# Substitutions in a nanobody against a Paenibacillus IS110 family transposase

The starting design was a 125-residue nanobody (VHH) that the model could not seat with any certainty on its target, an IS110 family transposase from Paenibacillus. All structures and effects on binding described here came from computational prediction, not from experiments.

The target, possibly a single domain of the protein: MEPVVGVDVAKGSSVIQAFQKRNEPVGKAIVIEHVASGFEQFTEVLGALQAETGVAPVVVLEATGHYHRALVSCLNRSGYTYYIVNPLPSNRAKGTQFTQS

The starting nanobody: EVQLVESGGGLVQPGGSLRLSCAASGVTFRTLYVGWFRQAPGKGREFVATHFFGRRISRTNYADSVKGRFTISRDNAGNSVYLQMNSLRAEDTAVYYCLFVFTDSSPFGRRYQYWGQGTQVTVSS

Here is the predicted structure of the unmutated complex.
Amino acid sequence: MEPVVGVDVAKGSSVIQAFQKRNEPVGKAIVIEHVASGFEQFTEVLGALQAETGVAPVVVLEATGHYHRALVSCLNRSGYTYYIVNPLPSNRAKGTQFTQS
Amino acid sequence: EVQLVESGGGLVQPGGSLRLSCAASGVTFRTLYVGWFRQAPGKGREFVATHFFGRRISRTNYADSVKGRFTISRDNAGNSVYLQMNSLRAEDTAVYYCLFVFTDSSPFGRRYQYWGQGTQVTVSS
């Protein structure tokens, strides 16, 4: 199974969490700013995970509004597969929409 | 253009040691990460050891099955990577592949991945 990086996209910043495979998180969640240095950090997390596993990770973004556009541009330039997931209705107060199962 | 030359494989008794080498030539971009992977018959390719040369993340990783027994090293000036394999076991028998990934600094962030052809390591009494 390919590794997965979950991204909770917000205005100006995102929270990212890497998973080596389903239900196996790698490290703690990281906050990145939507500026050049934050995007460099993001792509380095992806690259390091790919190096560790030998398999390019898949990125899953939970987008609110239009704040994901810069991240998508970054992912396209780096050649990573991504999916954009709609927020869950009424359950947003519970945190992230993607599970570790 | 880019060429990887692998060496150091062979037949060895359990408990023995081997040192694998992989030299890259024709390189024009920055090394992003290097490593060793292996594939036993009928199995998928398994990561063994890698080193990532990020500007923010610099990290060496080993598969749990080889920690304490294998050591990855490299020669920055020569674009060579090595794998010192100690305390070899029958389960380490596999074809070992070196991996180099290079990156350009362009706005498009392209990556250039090269695998060696593989070298056989056989651990047998």
């Amino acid at each position: 199974m390919e590794p997965v990086v979950g991204v909770d996209v917000a205005k100006g910043s995102s929270v990212i969490q890497a998973f080596q495979k389903r239900n196996e998180p790698v490290g703690k969640a990281i906050v990145i700013e939507h500026v050049a240095s934050g995007f460099e950090q993001f792509t380095e997390v992806l690259g390091a995970l790919q190096a560790e596993t030998g398999v390019a990770p898949v990125v899953v973004l939970e987008a609110t509004g239009h704040y994901h556009r810069a991240l998508v541009s970054c992912l396209n330039r780096s050649g990573y597969t991504y999916y954009i997931v709609n927020p869950l209705p009424s359950n947003r107060a519970k945190g992230t929409q993607f599970t570790q199962s | 253009e880019v060429q990887l030359v692998e060496s150091g494989g062979g037949l060895v008794q359990p408990g023995g040691s081997l040192r694998l080498s992989c030299a890259a030539s024709g390189v024009t971009f920055r090394t992003l990460y290097v490593g060793w992977f292996r594939q036993a018959p009928g199995k998928g390719r398994e990561f063994v050891a890698t080193h990532f040369f990020g500007r923010r993340i610099s990290r060496t990783n080993y598969a749990d099955s080889v920690k304490g027994r294998f050591t990855i090293s490299r020669d920055n000036a020569g674009n060579s990577v090595y794998l010192q394999m100690n305390s070899l076991r029958a389960e380490d028998t596999a074809v070992y592949y070196c991996l180099f990934v290079f990156t350009d600094s362009s706005p498009f962030g392209r990556r250039y991945q090269y695998w060696g052809q593989g070298t056989q390591v056989t651990v047998s009494s």

Numbering runs sequentially along each chain and follows no antibody scheme. Each candidate was made from, and compared with, the reference: the best design up to that point, initially the starting one. All substitutions were in the nanobody.

1. Y33V in CDR1, with F108W and G109Y in CDR3, was predicted to weaken binding. One loop lost a ring while the other gained aromatic bulk. Neither this candidate nor the reference had a reliable placement, so no contact could account for the result.

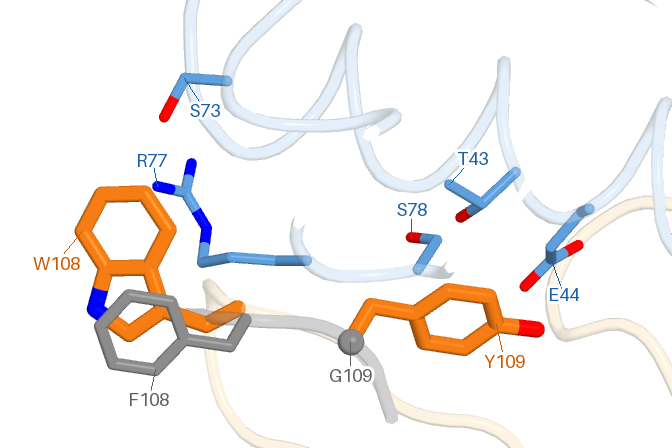
F108W and G109Y near target T43, E44, S73, R77 and S78, with the old binder laid onto the new pose, old side chains gray, new ones orange and target residues blue. Here and below, any dashes link polar atoms that lie close in one sampled model; the text goes by what most predictions agree on, which may be fewer bonds.

2. P107N in CDR3 was expected to hurt binding. Asparagine generally allows a backbone more freedom than proline, but with the nanobody's position still uncertain, the cause remained open.

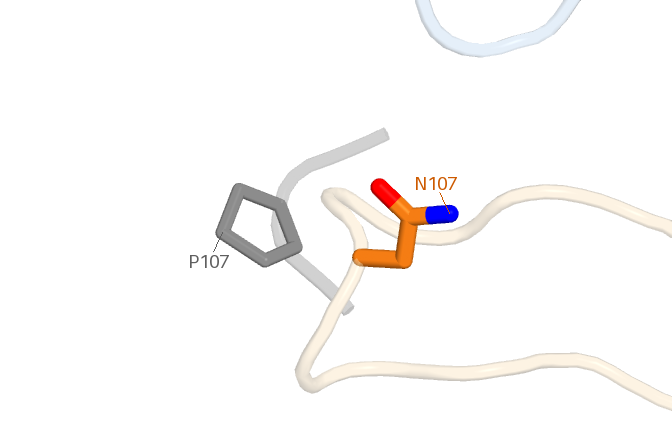
P107N, with no target residue close enough to be drawn.

3. R111F in CDR3 made the nanobody less likely to bind, by the model. A flexible, positive side chain became a hydrophobic ring, again without a dependable interface to interpret. The starting design remained the reference.

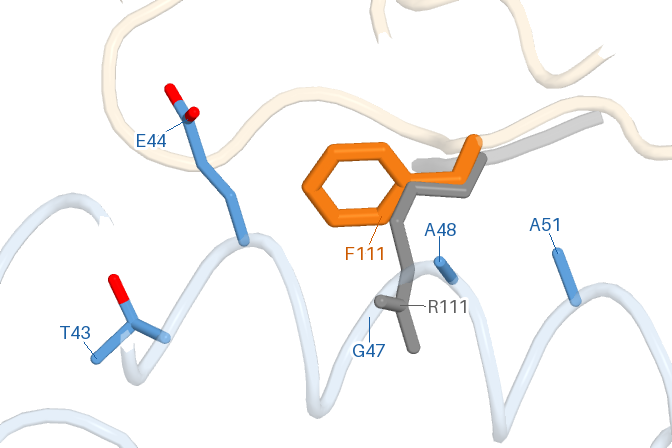
R111F near target T43, E44, G47, A48 and A51, with the old binder laid onto the new pose.

4. R56F and S58D in CDR2, together with F108Y in CDR3, were predicted to strengthen binding greatly. The nanobody now took a definite position against a largely helical surface. Its F56 lay against target S37, E40, Q41 and E44, with a backbone hydrogen bond to E44. Its Y108 rested on target F39, C74 and R77, with a backbone hydrogen bond to R77. Binder D58 had no consistent partner. No single substitution could be credited, and all three entered the new reference.

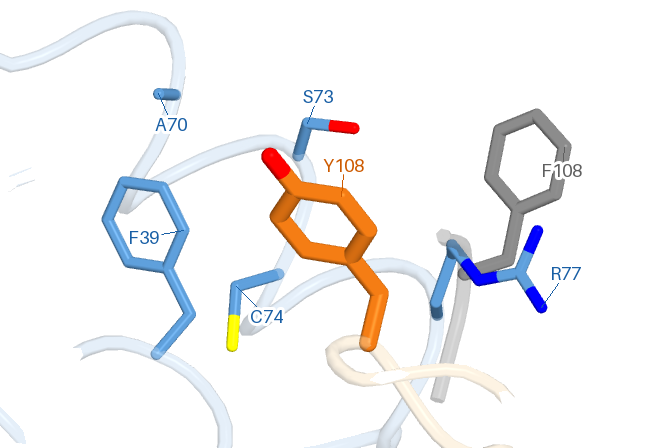
F108Y near target F39, A70, S73, C74 and R77, with the old binder laid onto the new pose.

5. Y33W, I57V and G109R, one in each CDR, were predicted to diminish binding. Binder W33 still touched target A51, and V57 kept the isoleucine's contacts with target E44, V45 and A48. Where G109 had grazed target R77 and S78, arginine formed a salt bridge with target E40. However, binder Y108 came away from target F39 and C74, a loss that may have outweighed the new charge pair.

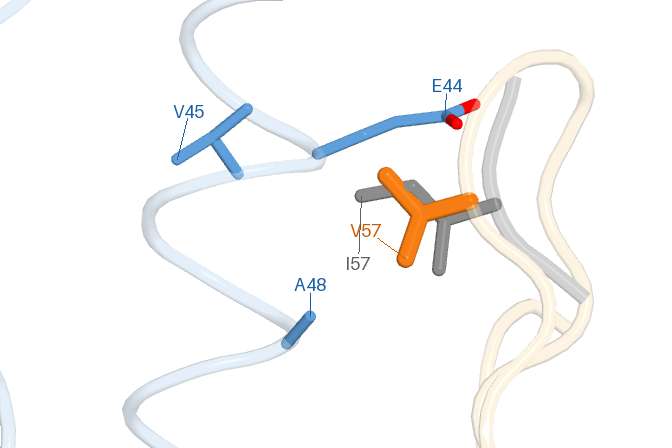
I57V beside target E44, V45 and A48.

6. With R55P and F56D in CDR2, the candidate was far less likely to bind, by the model, and lost its defined placement. Binder R55 had formed a salt bridge with target E40, and the backbone at both positions had hydrogen-bonded to target E44. Proline has neither a charge nor an amide hydrogen, while aspartate would bring negative charge toward those glutamates. Either could have disrupted the site.

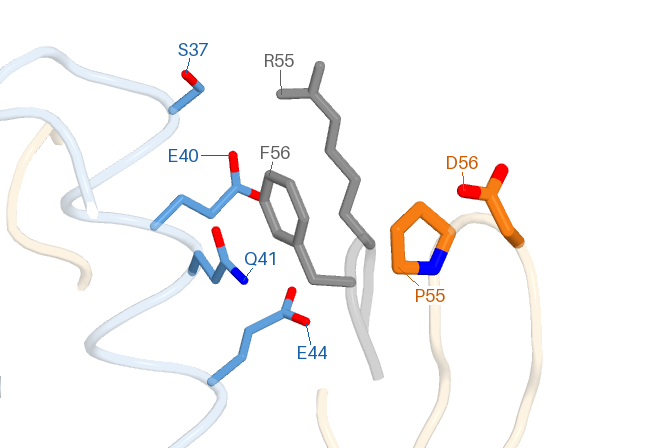
R55P and F56D near target S37, E40, Q41 and E44, with the variant laid onto the earlier design's pose.

7. I57L in CDR2, with S105P and R111Q in CDR3, was expected to hurt binding. Leucine kept the backbone bond to target E44 and the packing on E44 and V45, but no longer reached A48. Binder R111 had hydrogen-bonded to the backbone of target T43, whereas glutamine bonded to target Y80. Position 105 stayed out of regular contact. Leucine's different branching may have suited the helix less well, though it was not tested alone.

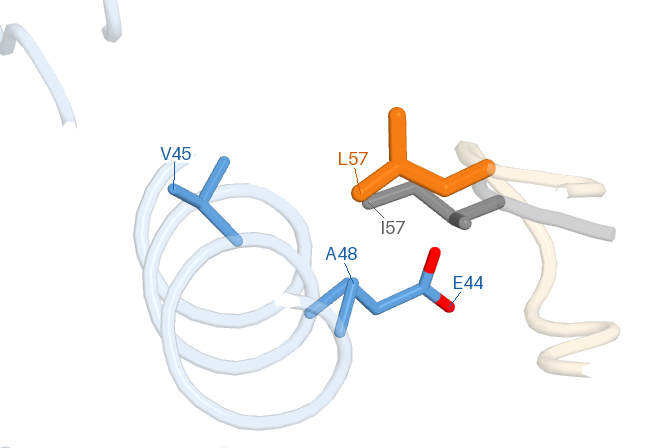
I57L beside target E44, V45 and A48.

8. R111K left predicted binding about the same and was not kept. Lysine lost the arginine's hydrogen bond to target T43, while the backbone of binder P107 gained one to that residue, perhaps compensating.

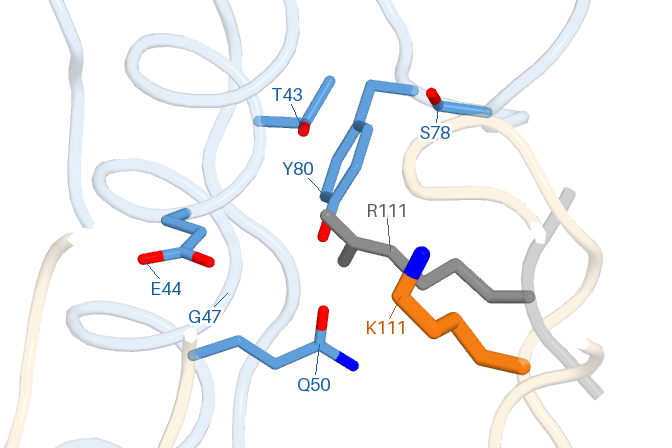
R111K among target T43, E44, G47, Q50, S78 and Y80.

9. T103S, S105D and R111F, all in CDR3, were expected neither to help nor to hurt. Position 103 had no lasting contact either way. Binder D105 put negative charge near target E40, and binder R55 stopped packing against that glutamate. F111 leaned on target T43 in place of the arginine's hydrogen bond. Thus R111F, unfavorable in the starting design, was tolerated in this combination, though the reference stayed as it was.

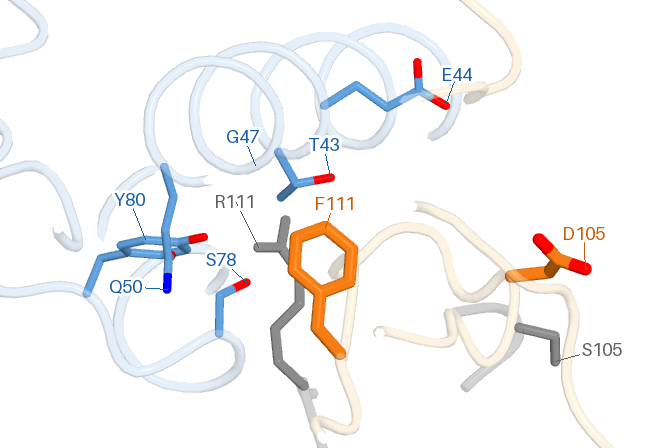
R111F and S105D with target T43, E44, G47, Q50, S78 and Y80.

10. F53S in CDR2, with F102Q and S106G in CDR3, gave a candidate about as likely to bind as the reference, by the model. Neither phenylalanine had steadily engaged the target, which may explain why polar replacements were tolerated. Glycine removed the serine's hydrogen bond to target R77, while binder R111 gained one to target T43. None was carried forward.

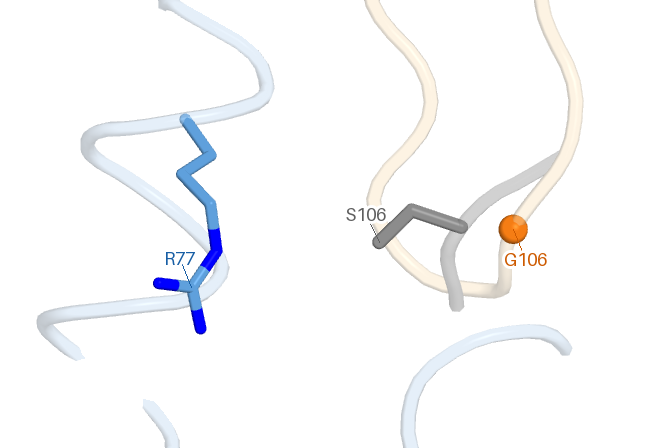
S106G beside target R77.

11. S106G alone made no appreciable difference to predicted binding. The hydrogen bond to target R77 disappeared again, this time with no other substitution to mask a cost. It apparently contributed little, as is common when water can satisfy both partners. The reference kept its serine.

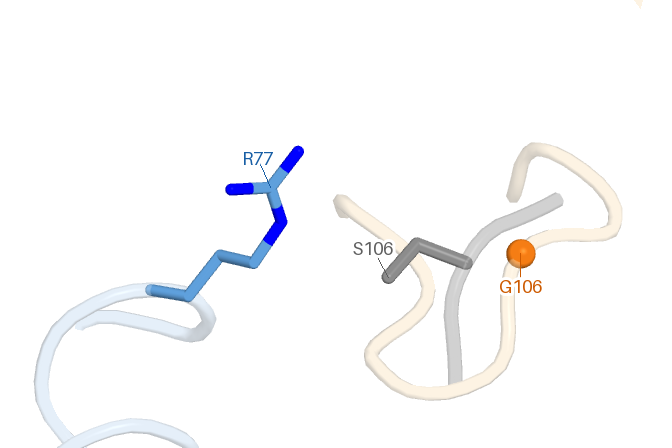
The S106G substitution and target R77.

12. F56Y in CDR2 was predicted to leave binding essentially unchanged and was not adopted. Tyrosine preserved the packing against target E40, Q41 and E44 and the backbone bond to E44, but not the contact with S37. The added hydroxyl brought no evident benefit.

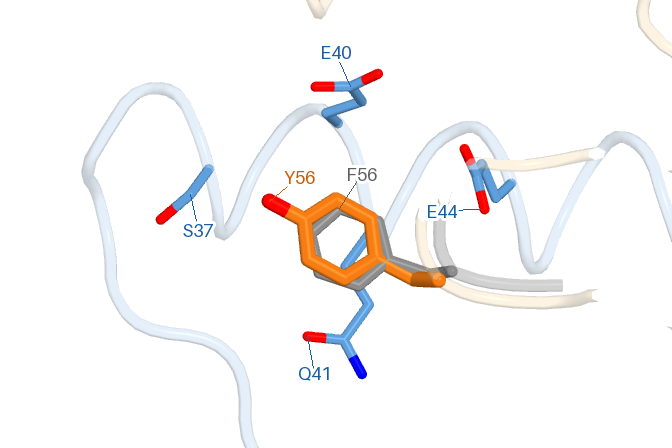
F56Y against target S37, E40, Q41 and E44.

13. Y33G in CDR1 was predicted to boost binding and became part of the reference. Removing the ring gave up its contact with target A51, but binder L99 now met that alanine. Binder F37, in the framework, also reached target T53, and binder T50 packed against target E52 as binder N61 ceased to. The tyrosine may have been propping the surfaces apart, although glycine's backbone freedom could also have mattered.

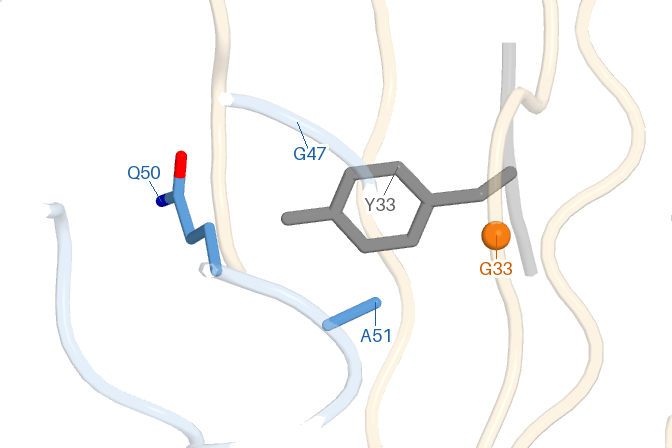
Y33G near target G47, Q50 and A51.

14. F52Y in CDR2 and Y108I in CDR3 had no clear effect on predicted binding and were not retained. Either ring at 52 covered target E44, G47 and A48. Isoleucine at 108 held target F39, T43 and C74 but let go of E40 and R77, and binder R111 lost its packing on target T43. This suggested that the target's F39 and C74 patch could accept hydrophobic bulk without a ring.

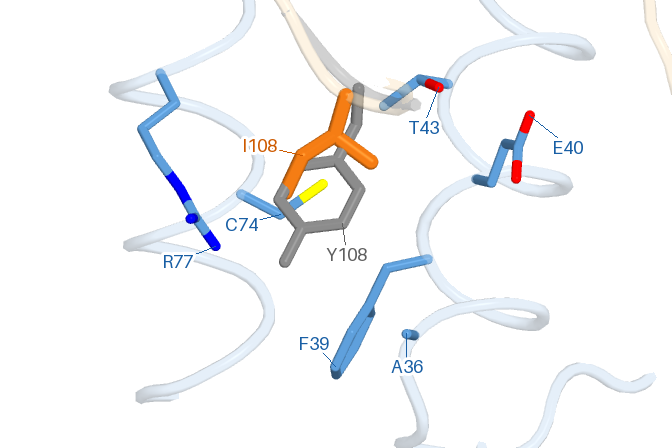
Y108I among target A36, F39, E40, T43, C74 and R77.

15. G54I and F56L in CDR2, with L99W in CDR3, were predicted to weaken binding sharply, and the model could no longer place the nanobody reliably. Binder G54 had just brushed target E44, F56 had covered the target helix between S37 and E44, and L99 had touched target A51. Extra bulk at 54 or 99 might have spoiled a close fit, but the leucine at 56 could not be excluded as a cause.

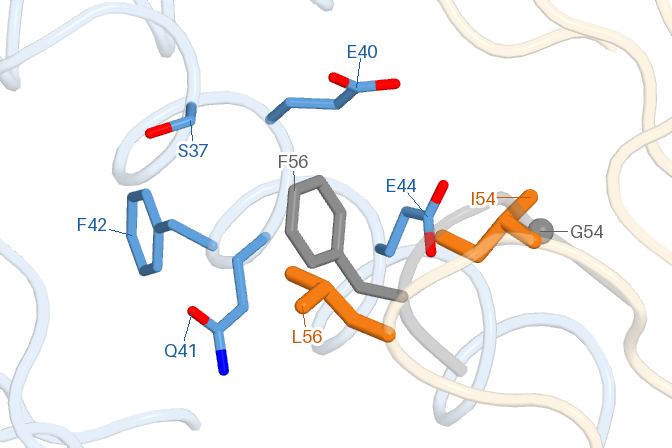
G54I and F56L near target S37, E40, Q41, F42 and E44, with the variant laid onto the earlier design's pose.

16. V101Y and R110E in CDR3 were expected to be roughly neutral for binding. The valine had touched target A51; tyrosine instead lay against target G47 and Q50 and hydrogen-bonded to Y80. Glutamate at 110 lost the arginine's main-chain hydrogen bond with target R77 and only skimmed R77 and S78. Gain and loss may have cancelled, and the reference stood.

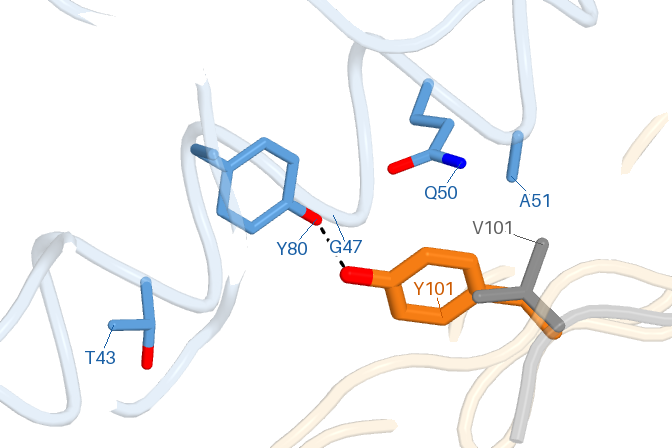
V101Y near target T43, G47, Q50, A51 and Y80.

17. F56R in CDR2 and P107K in CDR3 made the nanobody more likely to bind, by the model, and both were kept. Arginine preserved the phenylalanine's packing and backbone bond while adding a salt bridge to target E40, a plausible advantage on this acidic helix. Proline at 107 had rested on target E40, whereas lysine only grazed target A36 and R77. Binder Y108 gained hydrogen bonds to the backbones of target A36 and S78. Packing was lost between binder F47, I57 and Y108 and target E52, A48 and T43, respectively. The two substitutions' contributions could not be separated.

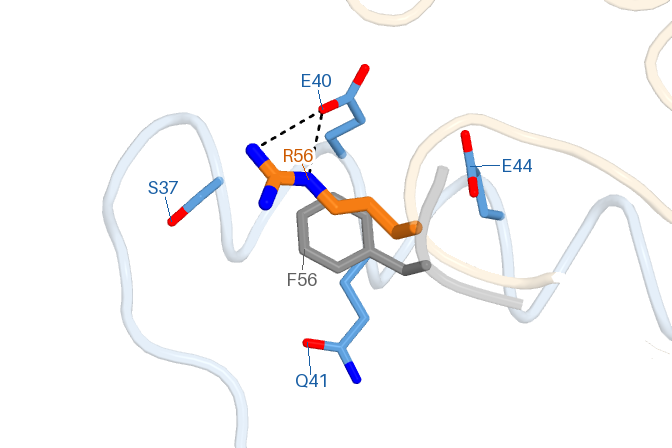
F56R against target S37, E40, Q41 and E44.

Candidate 17 was the best design overall: EVQLVESGGGLVQPGGSLRLSCAASGVTFRTLGVGWFRQAPGKGREFVATHFFGRRIDRTNYADSVKGRFTISRDNAGNSVYLQMNSLRAEDTAVYYCLFVFTDSSKYGRRYQYWGQGTQVTVSS

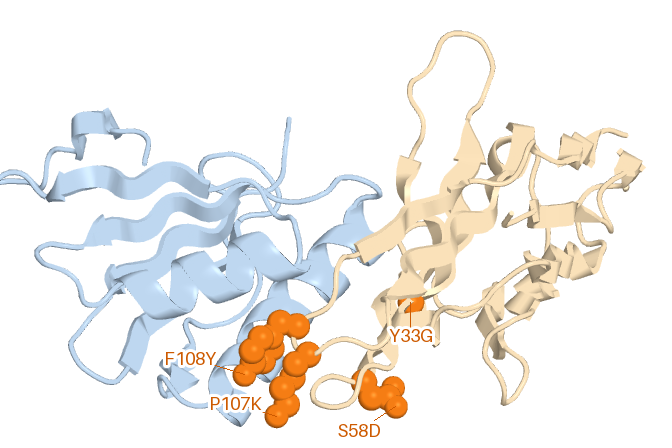
The whole final complex, with the target pale blue, the binder pale orange and side chains that differ from the start as orange spheres.

This design had a confidently modelled interface and was predicted to be far more likely to bind than the start, from which it differed by Y33G, S58D, P107K and F108Y. Position 56 had returned to its original arginine, so the phenylalanine of candidate 4 was dispensable, at least in this background.

The predictions favored a CDR2 that ran along the target's acidic helix. The backbone of binder residues 55 to 57 hydrogen-bonded to target E44, R55 and R56 paired with target E40, and R59 paired with target E52. Position 56 accepted an aromatic ring or arginine, 52 accepted either phenylalanine or tyrosine over target G47 and A48, and isoleucine at 57 was never bettered. Glycine was preferred to tyrosine at 33, with binder F37, T50 and L99 meeting target residues A51 to T53.

In CDR3, the predictions favored a large, mostly hydrophobic side chain at 108 against target F39 and C74, with tyrosine in the best design and isoleucine tolerated. The backbones of binder R110 and R111 bonded to those of target R77 and S78, while the side chains at 106 and 111 allowed some latitude.

The changes to avoid, by the model, were above all proline at 55 with aspartate at 56, and added bulk at 54 and 99 with leucine at 56, each tested only in combination. A new salt bridge was also no guarantee of better predicted binding when the hydrophobic packing of binder Y108 was lost alongside it.